# Mutating a minibinder against a thioredoxin family protein

The target is a thioredoxin family protein from Methanococcoides seepicolus, and the starting design is an 87-residue helical minibinder.

Target: MIELYYSDICMNCHYVRNQIIEVLPEGVMFKEINVTSLEGSQRAKQLGIEEVPTIAINGDVVLIGRVEKDETRTELEEFL

Starting design: PSLRQRRREALKAAYMAIIGQLLARIARVSTETVEDLEEKLEIFRELLEVLERAIEALGDEIIEYRYRIVRAVYRDVREYRDELKAQ

Co-folded model of the target and the binder:
Amino acid sequence: MIELYYSDICMNCHYVRNQIIEVLPEGVMFKEINVTSLEGSQRAKQLGIEEVPTIAINGDVVLIGRVEKDETRTELEEFL
Amino acid sequence: PSLRQRRREALKAAYMAIIGQLLARIARVSTETVEDLEEKLEIFRELLEVLERAIEALGDEIIEYRYRIVRAVYRDVREYRDELKAQ
């Protein structure tokens, strides 16, 4: 399961969201977790997430911050 | 729950409401101009002060976590404002 950790106050988060959408093959799910919401804060804290945007795969953080699309693709393809 | 615990929960709820309002205010300000970014940063600074007071009053781990997240995002916004000013 691919998870994108974001916040509504985060200006780089939409960029990374679009990268994920562009890279994912059809039928592959991803979740968006709002780290400044009640439920999202608890999940994000449990994983030790201290920055947004952050991508986690199966509960393991794989990318922190805004990176170039090719880097996002490389990390996502490793686990696909 | 004890009277002290009920008072603590009421105080936490009050802080969480203020924090939520400031988060919403920040989210509504655009990032298109330096002037908009300066406004956004002023609200960020207010939010950080409120979070610091809430941490001092309550010591709540979730509030402490939000403080760290907000600080990280604040730094990103400040950096972008500086980049935009350099253009």
């Amino acid at each position: 399961m691919i998870e994108l950790y974001y916040s509504d106050i985060c200006m780089n988060c939409h960029y990374v969201r679009n990268q994920i959408i562009e890279v994912l093959p059809e039928g592959v799910m991803f979740k968006e977790i709002n780290v400044t919401s009640l439920e999202g804060s608890q999940r994000a804290k449990q994983l030790g997430i201290e920055e947004v945007p952050t991508i986690a795969i199966n509960g393991d953080v794989v990318l922190i911050g805004r990176v170039e699309k090719d880097e996002t693709r490389t990390e996502l393809e490793e686990f696909l | 729950p004890s009277l002290r615990q009920r008072r603590r929960e009421a105080l936490k709820a009050a802080y969480m409401a203020i924090i939520g309002q400031l988060l919403a205010r920040i989210a509504r300000v655009s990032t298109e101009t330096v002037e908009d970014l300066e406004e956004k940063l002023e609200i960020f600074r207010e939010l950080l002060e409120v979070l610091e007071r809430a941490i001092e009053a309550l010591g709540d781990e979730i509030i402490e976590y939000r403080y760290r997240i907000v600080r990280a995002v604040y730094r990103d916004v400040r950096e972008y404002r500086d980049e935009l000013k350099a253009q």

The binder's third helix lies across the target, with E61, I62, Y65 and R66 at target residues 41–45, and R68 and I69 beside target E50. Binder L23, I26, F44 and V73 surround target I9, while T31, V77 and Y80 meet target M11.

All structures and outcomes here are computational, decided by a model's predictions rather than an assay. Each mutant is built on, and compared with, the best design so far, called the incumbent. Mutated positions are always the binder's.

## 1. A72R+V73L

On helix 3, A72 grazes target E50 and E51, and V73 touches target I9. The variant is predicted to behave as an improved binder and becomes the incumbent. R72 hydrogen-bonds to the E50 backbone and rests against E51, while L73 reaches target C10 and V52 as well as I9. Leucine may fill this hydrophobic patch better, and arginine suits acidic neighbours, but this mutant cannot separate the two.

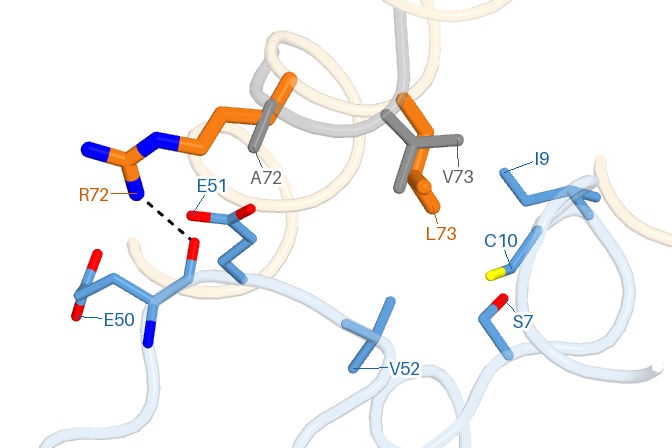
A72R+V73L beside target I9, C10, E50, E51 and V52, with old side chains gray, new ones orange and target residues blue. These views use one predicted model apiece and draw its polar contacts as dashes; the text goes by what most predictions agree on, which may be fewer bonds.

## 2. D36Q

D36, on helix 2, makes no lasting contact with the target. In the model, D36Q probably leaves binding just as tight, and the incumbent stays. Q36 is also out of reach, which likely explains the indifference.

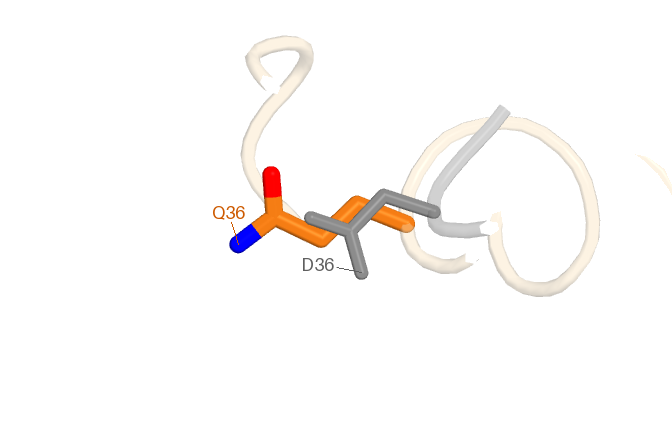
D36Q, with no target residue near enough to draw.

## 3. R66Q

R66, on helix 3, hydrogen-bonds to target S41 and the S37 backbone. The binder bearing R66Q is predicted to outperform the incumbent and replaces it. Q66 keeps the S41 bond and settles against target T36; binder I69 regains a contact with target V35 that lapsed in mutant 1. A shorter, neutral polar side chain may fit this spot more easily.

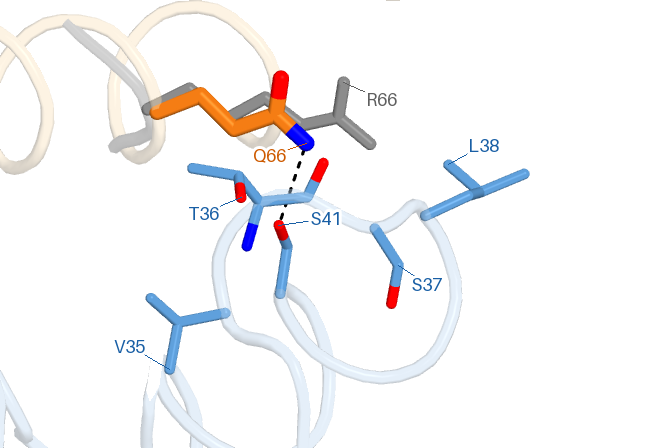
R66Q near target T36, S37 and S41.

## 4. R72G

R72 now forms a salt bridge with target E51. Variant R72G is predicted to behave as a binder equivalent to the incumbent and is not adopted. G72 has no stable target contact, so the bridge seems dispensable, hinting that V73L supplied the earlier gain.

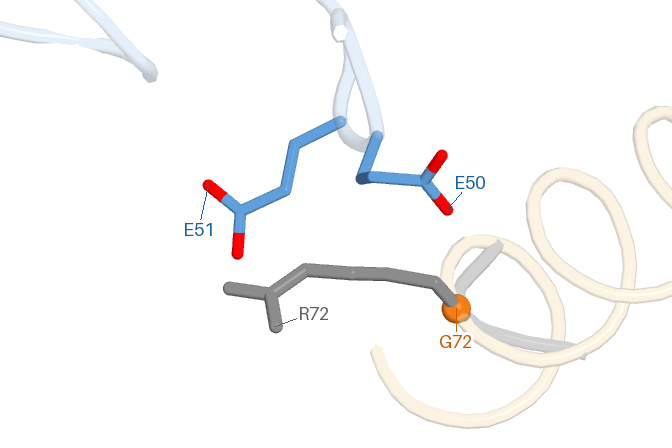
R72G beside target E50 and E51.

## 5. Q66E+L73K

Q66 contacts target T36 and S41, and L73 sits against target I9, C10 and V52. These mutations probably leave predicted binding far weaker, and are discarded. The model cannot place the binder reliably, so there are no new contacts to read. A lysine charge in a hydrophobic patch is a plausible cause, though E66 may contribute.

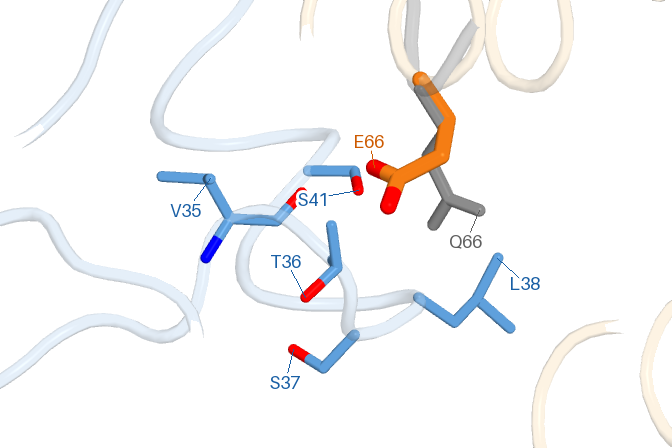
Q66E near target T36 and S41, with the mutant overlaid on the incumbent's pose.

## 6. D76N

D76, on helix 3, only brushes target M11. The binder bearing D76N is predicted to perform like the incumbent, which stays. N76 is equally marginal, so charge here appears unimportant.

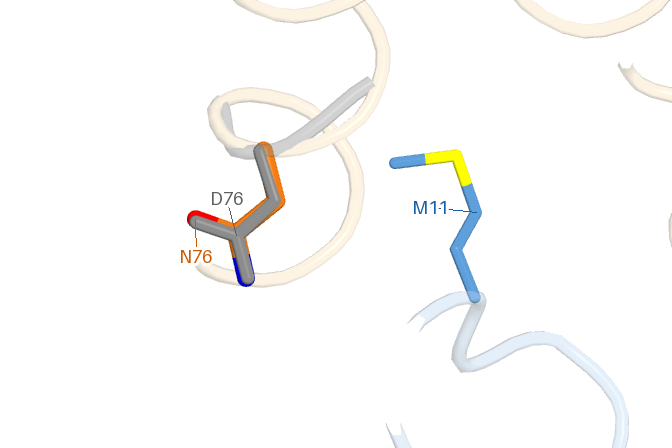
D76N beside target M11.

## 7. Y65I

Y65 lies against target S41, A44, K45, I49 and E50, and hydrogen-bonds to the I49 backbone. Variant Y65I is predicted to behave as a compromised binder and is dropped. I65 retains only K45, suggesting that a short, branched side chain cannot cover the surface the ring spans.

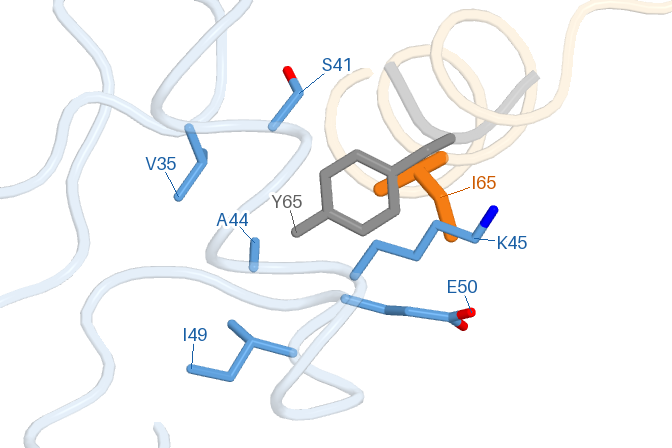
Y65I among target S41, A44, K45, I49 and E50.

## 8. T31E+Y65H

T31, in a loop, touches target M11, while Y65 spans target S41 to E50. The pair probably leaves the modelled binder holding less tightly, and is rejected. E31 still meets M11. H65 keeps the I49 backbone bond but loses packing with S41 and I49. The smaller, more polar ring may be responsible, but a cost from E31 cannot be excluded.

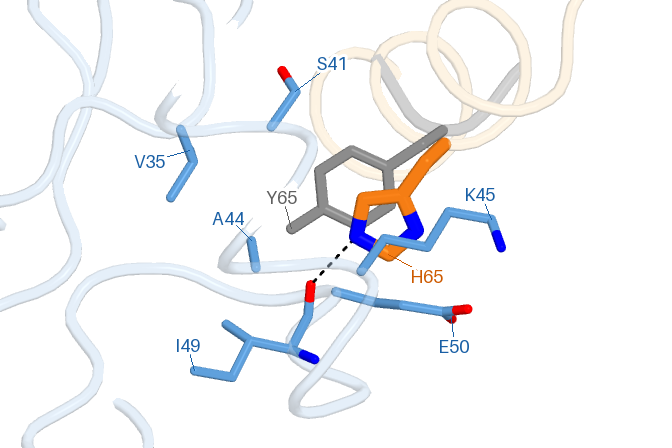
Y65H among target S41, A44, K45, I49 and E50.

## 9. E61A+R72K

E61 and R72, both on helix 3, form salt bridges with target K45 and E51 respectively. The binder bearing both mutations is predicted to match the incumbent, which stays. A61 scarcely reaches K45, and K72 hydrogen-bonds to the target E50 backbone. Both bridges go without evident cost, perhaps because water competes for such charged pairs.

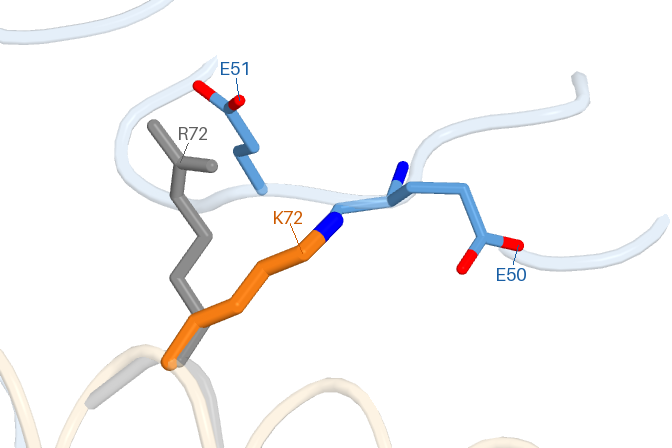
R72K beside target E50 and E51.

## 10. L73I

L73 nestles against target I9, C10 and V52. Variant L73I is predicted to behave as an equivalent binder, so leucine stays. I73 touches the same residues, and an aliphatic side chain of the same volume appears to serve equally well.

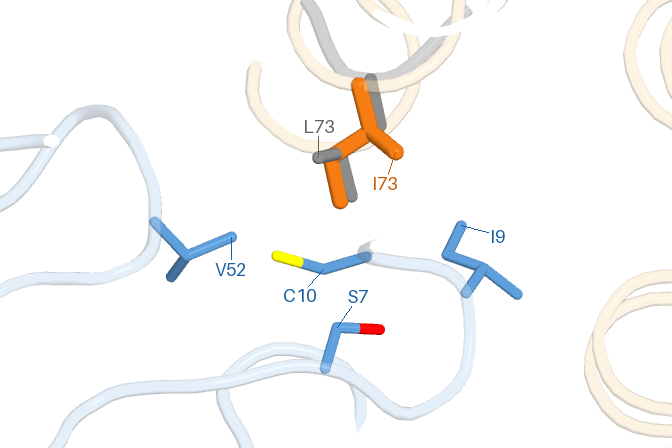
L73I beside target I9, C10 and V52.

## 11. Y65F+R68N

Y65 bonds to the target I49 backbone through its hydroxyl, and R68, one turn along, pairs with target E50. The mutations probably leave predicted binding just as tight, and are not kept. F65 covers target S41, A44 and K45 without the hydrogen bond, and N68 has no persistent contact. The large ring seems to matter more than either polar interaction.

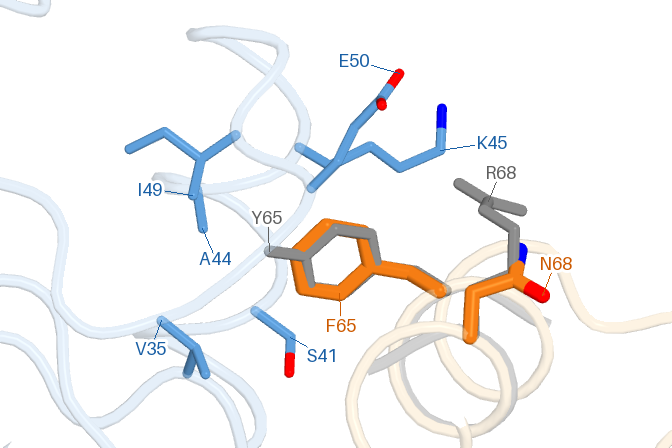
Y65F+R68N near target S41, A44, K45, I49 and E50.

## 12. F44L+R68K

F44 reaches from helix 2 to target I9, and R68 bridges to target E50. The binder bearing F44L+R68K is predicted to underperform the incumbent and is set aside. L44 only skims I9, and K68 loses the bridge. Since mutant 11 tolerates losing that bridge, thinner packing around I9 is the likelier cause.

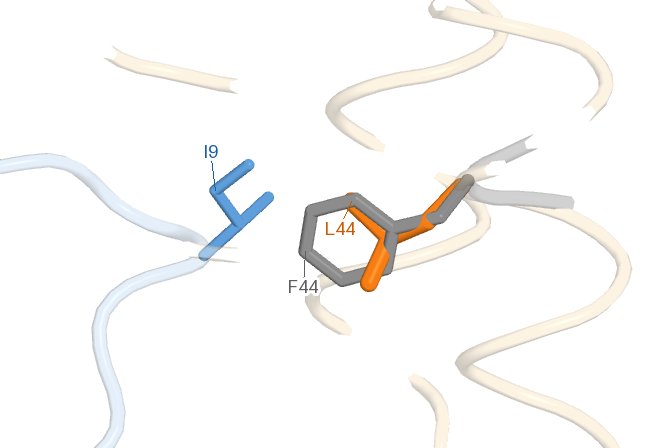
F44L beside target I9.

## 13. Q66H+R72N

Q66 contacts target T36 and S41, and R72 pairs with target E51. This variant is predicted to behave much like the incumbent, which stays. H66 rests against T36 and hydrogen-bonds to its backbone, while N72 bonds to the target E50 backbone. Position 66 apparently accepts another medium-sized polar residue.

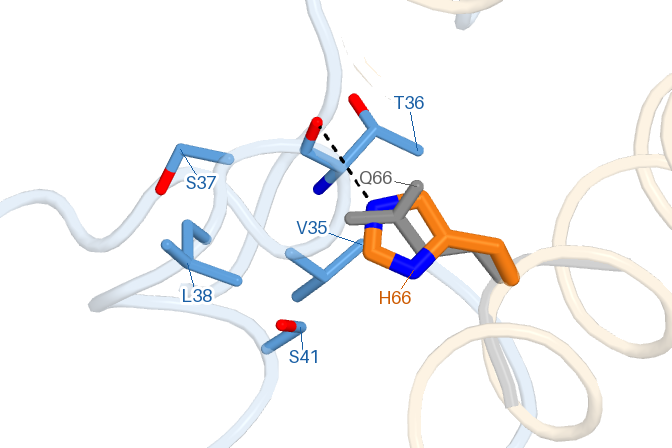
Q66H near target T36, S37 and S41.

## 14. F44P+Y65F

F44 touches target I9, and Y65 covers target S41 to E50. The pair probably leaves computed binding far weaker, and is rejected. F65 keeps the tyrosine's packing, though not its hydrogen bond. P44 loses I9, as does binder L23. Because F65 is tolerated in mutant 11, proline is the suspect: it removes a ring and may distort helix 2.

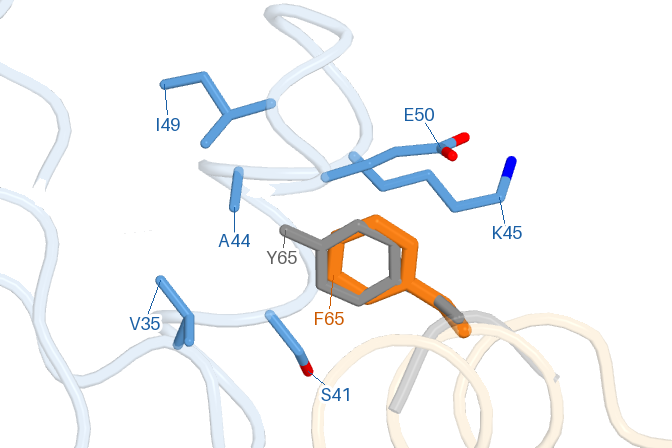
Y65F among target S41, A44, K45, I49 and E50.

## 15. L73F

L73 occupies the patch formed by target I9, C10 and V52. The binder bearing L73F is predicted to fall far below the incumbent and is discarded. F73 keeps those contacts and adds target S7, but binder Q66 and I69 lose target T36 and V35 respectively. The ring may be too bulky, disturbing how helix 3 sits.

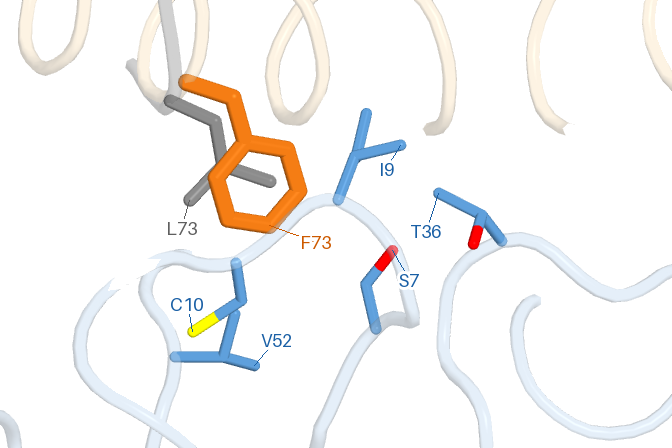
L73F among target S7, I9, C10, T36 and V52.

## 16. T31I+R72H

T31 touches target M11, and R72 bridges to target E51. The variant is predicted to behave as an equivalent binder and is not adopted. I31 and H72 rest against the same respective partners, without the salt bridge. Extra hydrophobicity beside M11 brings no apparent benefit.

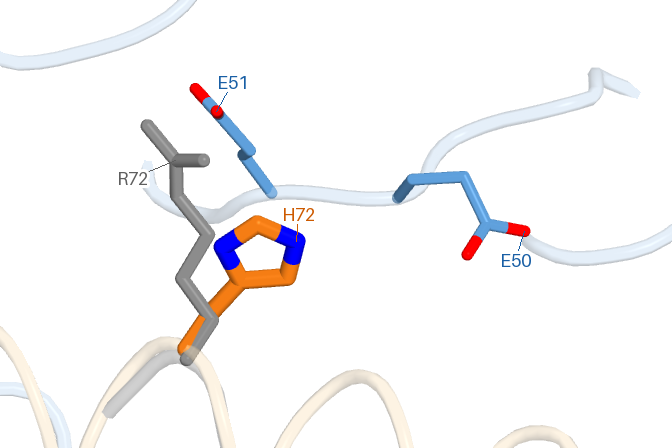
R72H beside target E50 and E51.

## 17. Y65A+L73I

Y65 spans target S41 to E50, and L73 meets target I9, C10 and V52. The mutations probably leave predicted binding weaker, and the incumbent stays. I73 preserves its contacts, whereas A65 touches only target K45. As L73I alone is neutral, the missing ring is the likely cause.

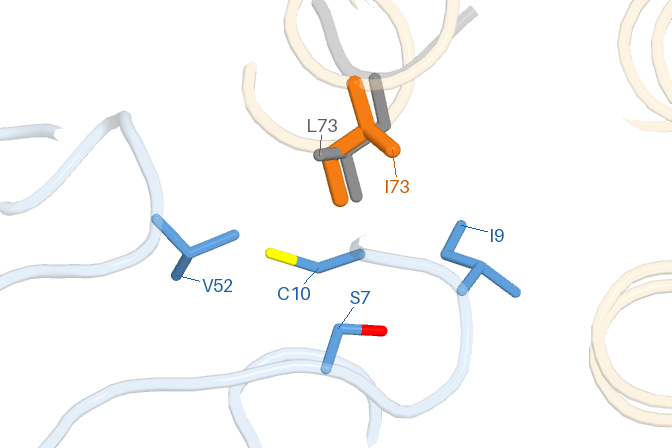
L73I beside target I9, C10 and V52.

## 18. Y65S+L73H

Y65 again starts against target S41 to E50, and L73 against target I9, C10 and V52. The binder bearing Y65S+L73H is predicted to underperform the incumbent by a wide margin and is dropped. No dependable binding arrangement emerges. Making both packing positions polar plausibly undermines the interface, though their shares are unknown.

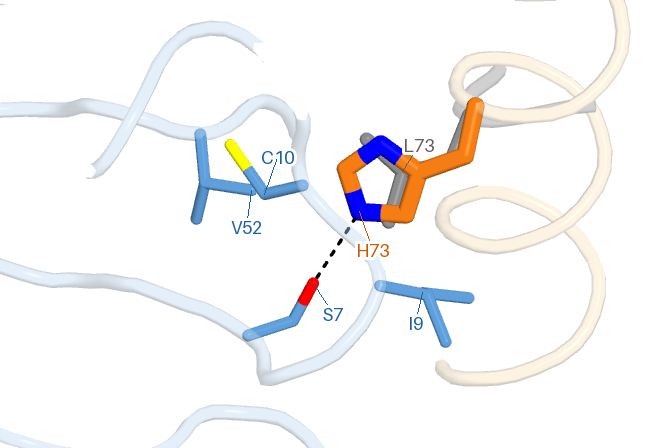
L73H beside target I9, C10 and V52.

## What this target wants

The best design is mutant 3, carrying R66Q+A72R+V73L. It is predicted to bind far better than the starting design, with a confidently modelled interface.

Final design: PSLRQRRREALKAAYMAIIGQLLARIARVSTETVEDLEEKLEIFRELLEVLERAIEALGDEIIEYQYRIVRRLYRDVREYRDELKAQ

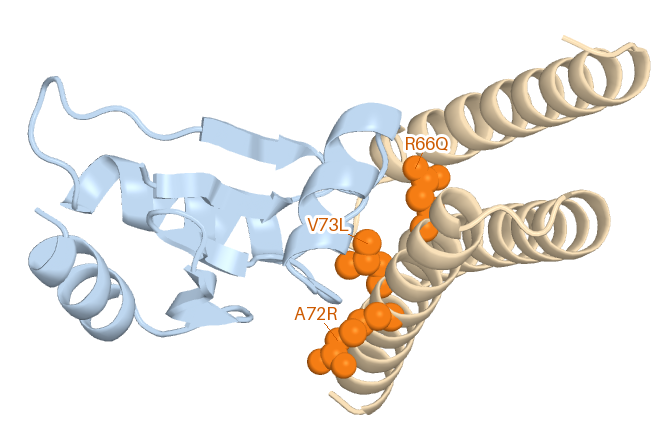
The final complex, with the target pale blue, the binder pale orange and side chains that differ from the start as orange spheres.

The predictions favor well-fitted packing at binder positions 73, 65 and 44. Position 73 wants leucine or isoleucine against target I9, C10 and V52. Position 65 wants a large aromatic ring over target S41, A44 and K45: tyrosine, or apparently phenylalanine. Position 44 does best keeping phenylalanine against target I9. At position 66, beside target T36 and S41, glutamine is favored over arginine, and histidine seems acceptable.

The salt bridges from binder positions 61, 68 and 72 look optional, and the changes tried at 36 and 76 make little difference. The predictions argue against phenylalanine at 73 and smaller side chains at 65. On evidence from paired mutations only, they also disfavor lysine or histidine at 73 and leucine or proline at 44.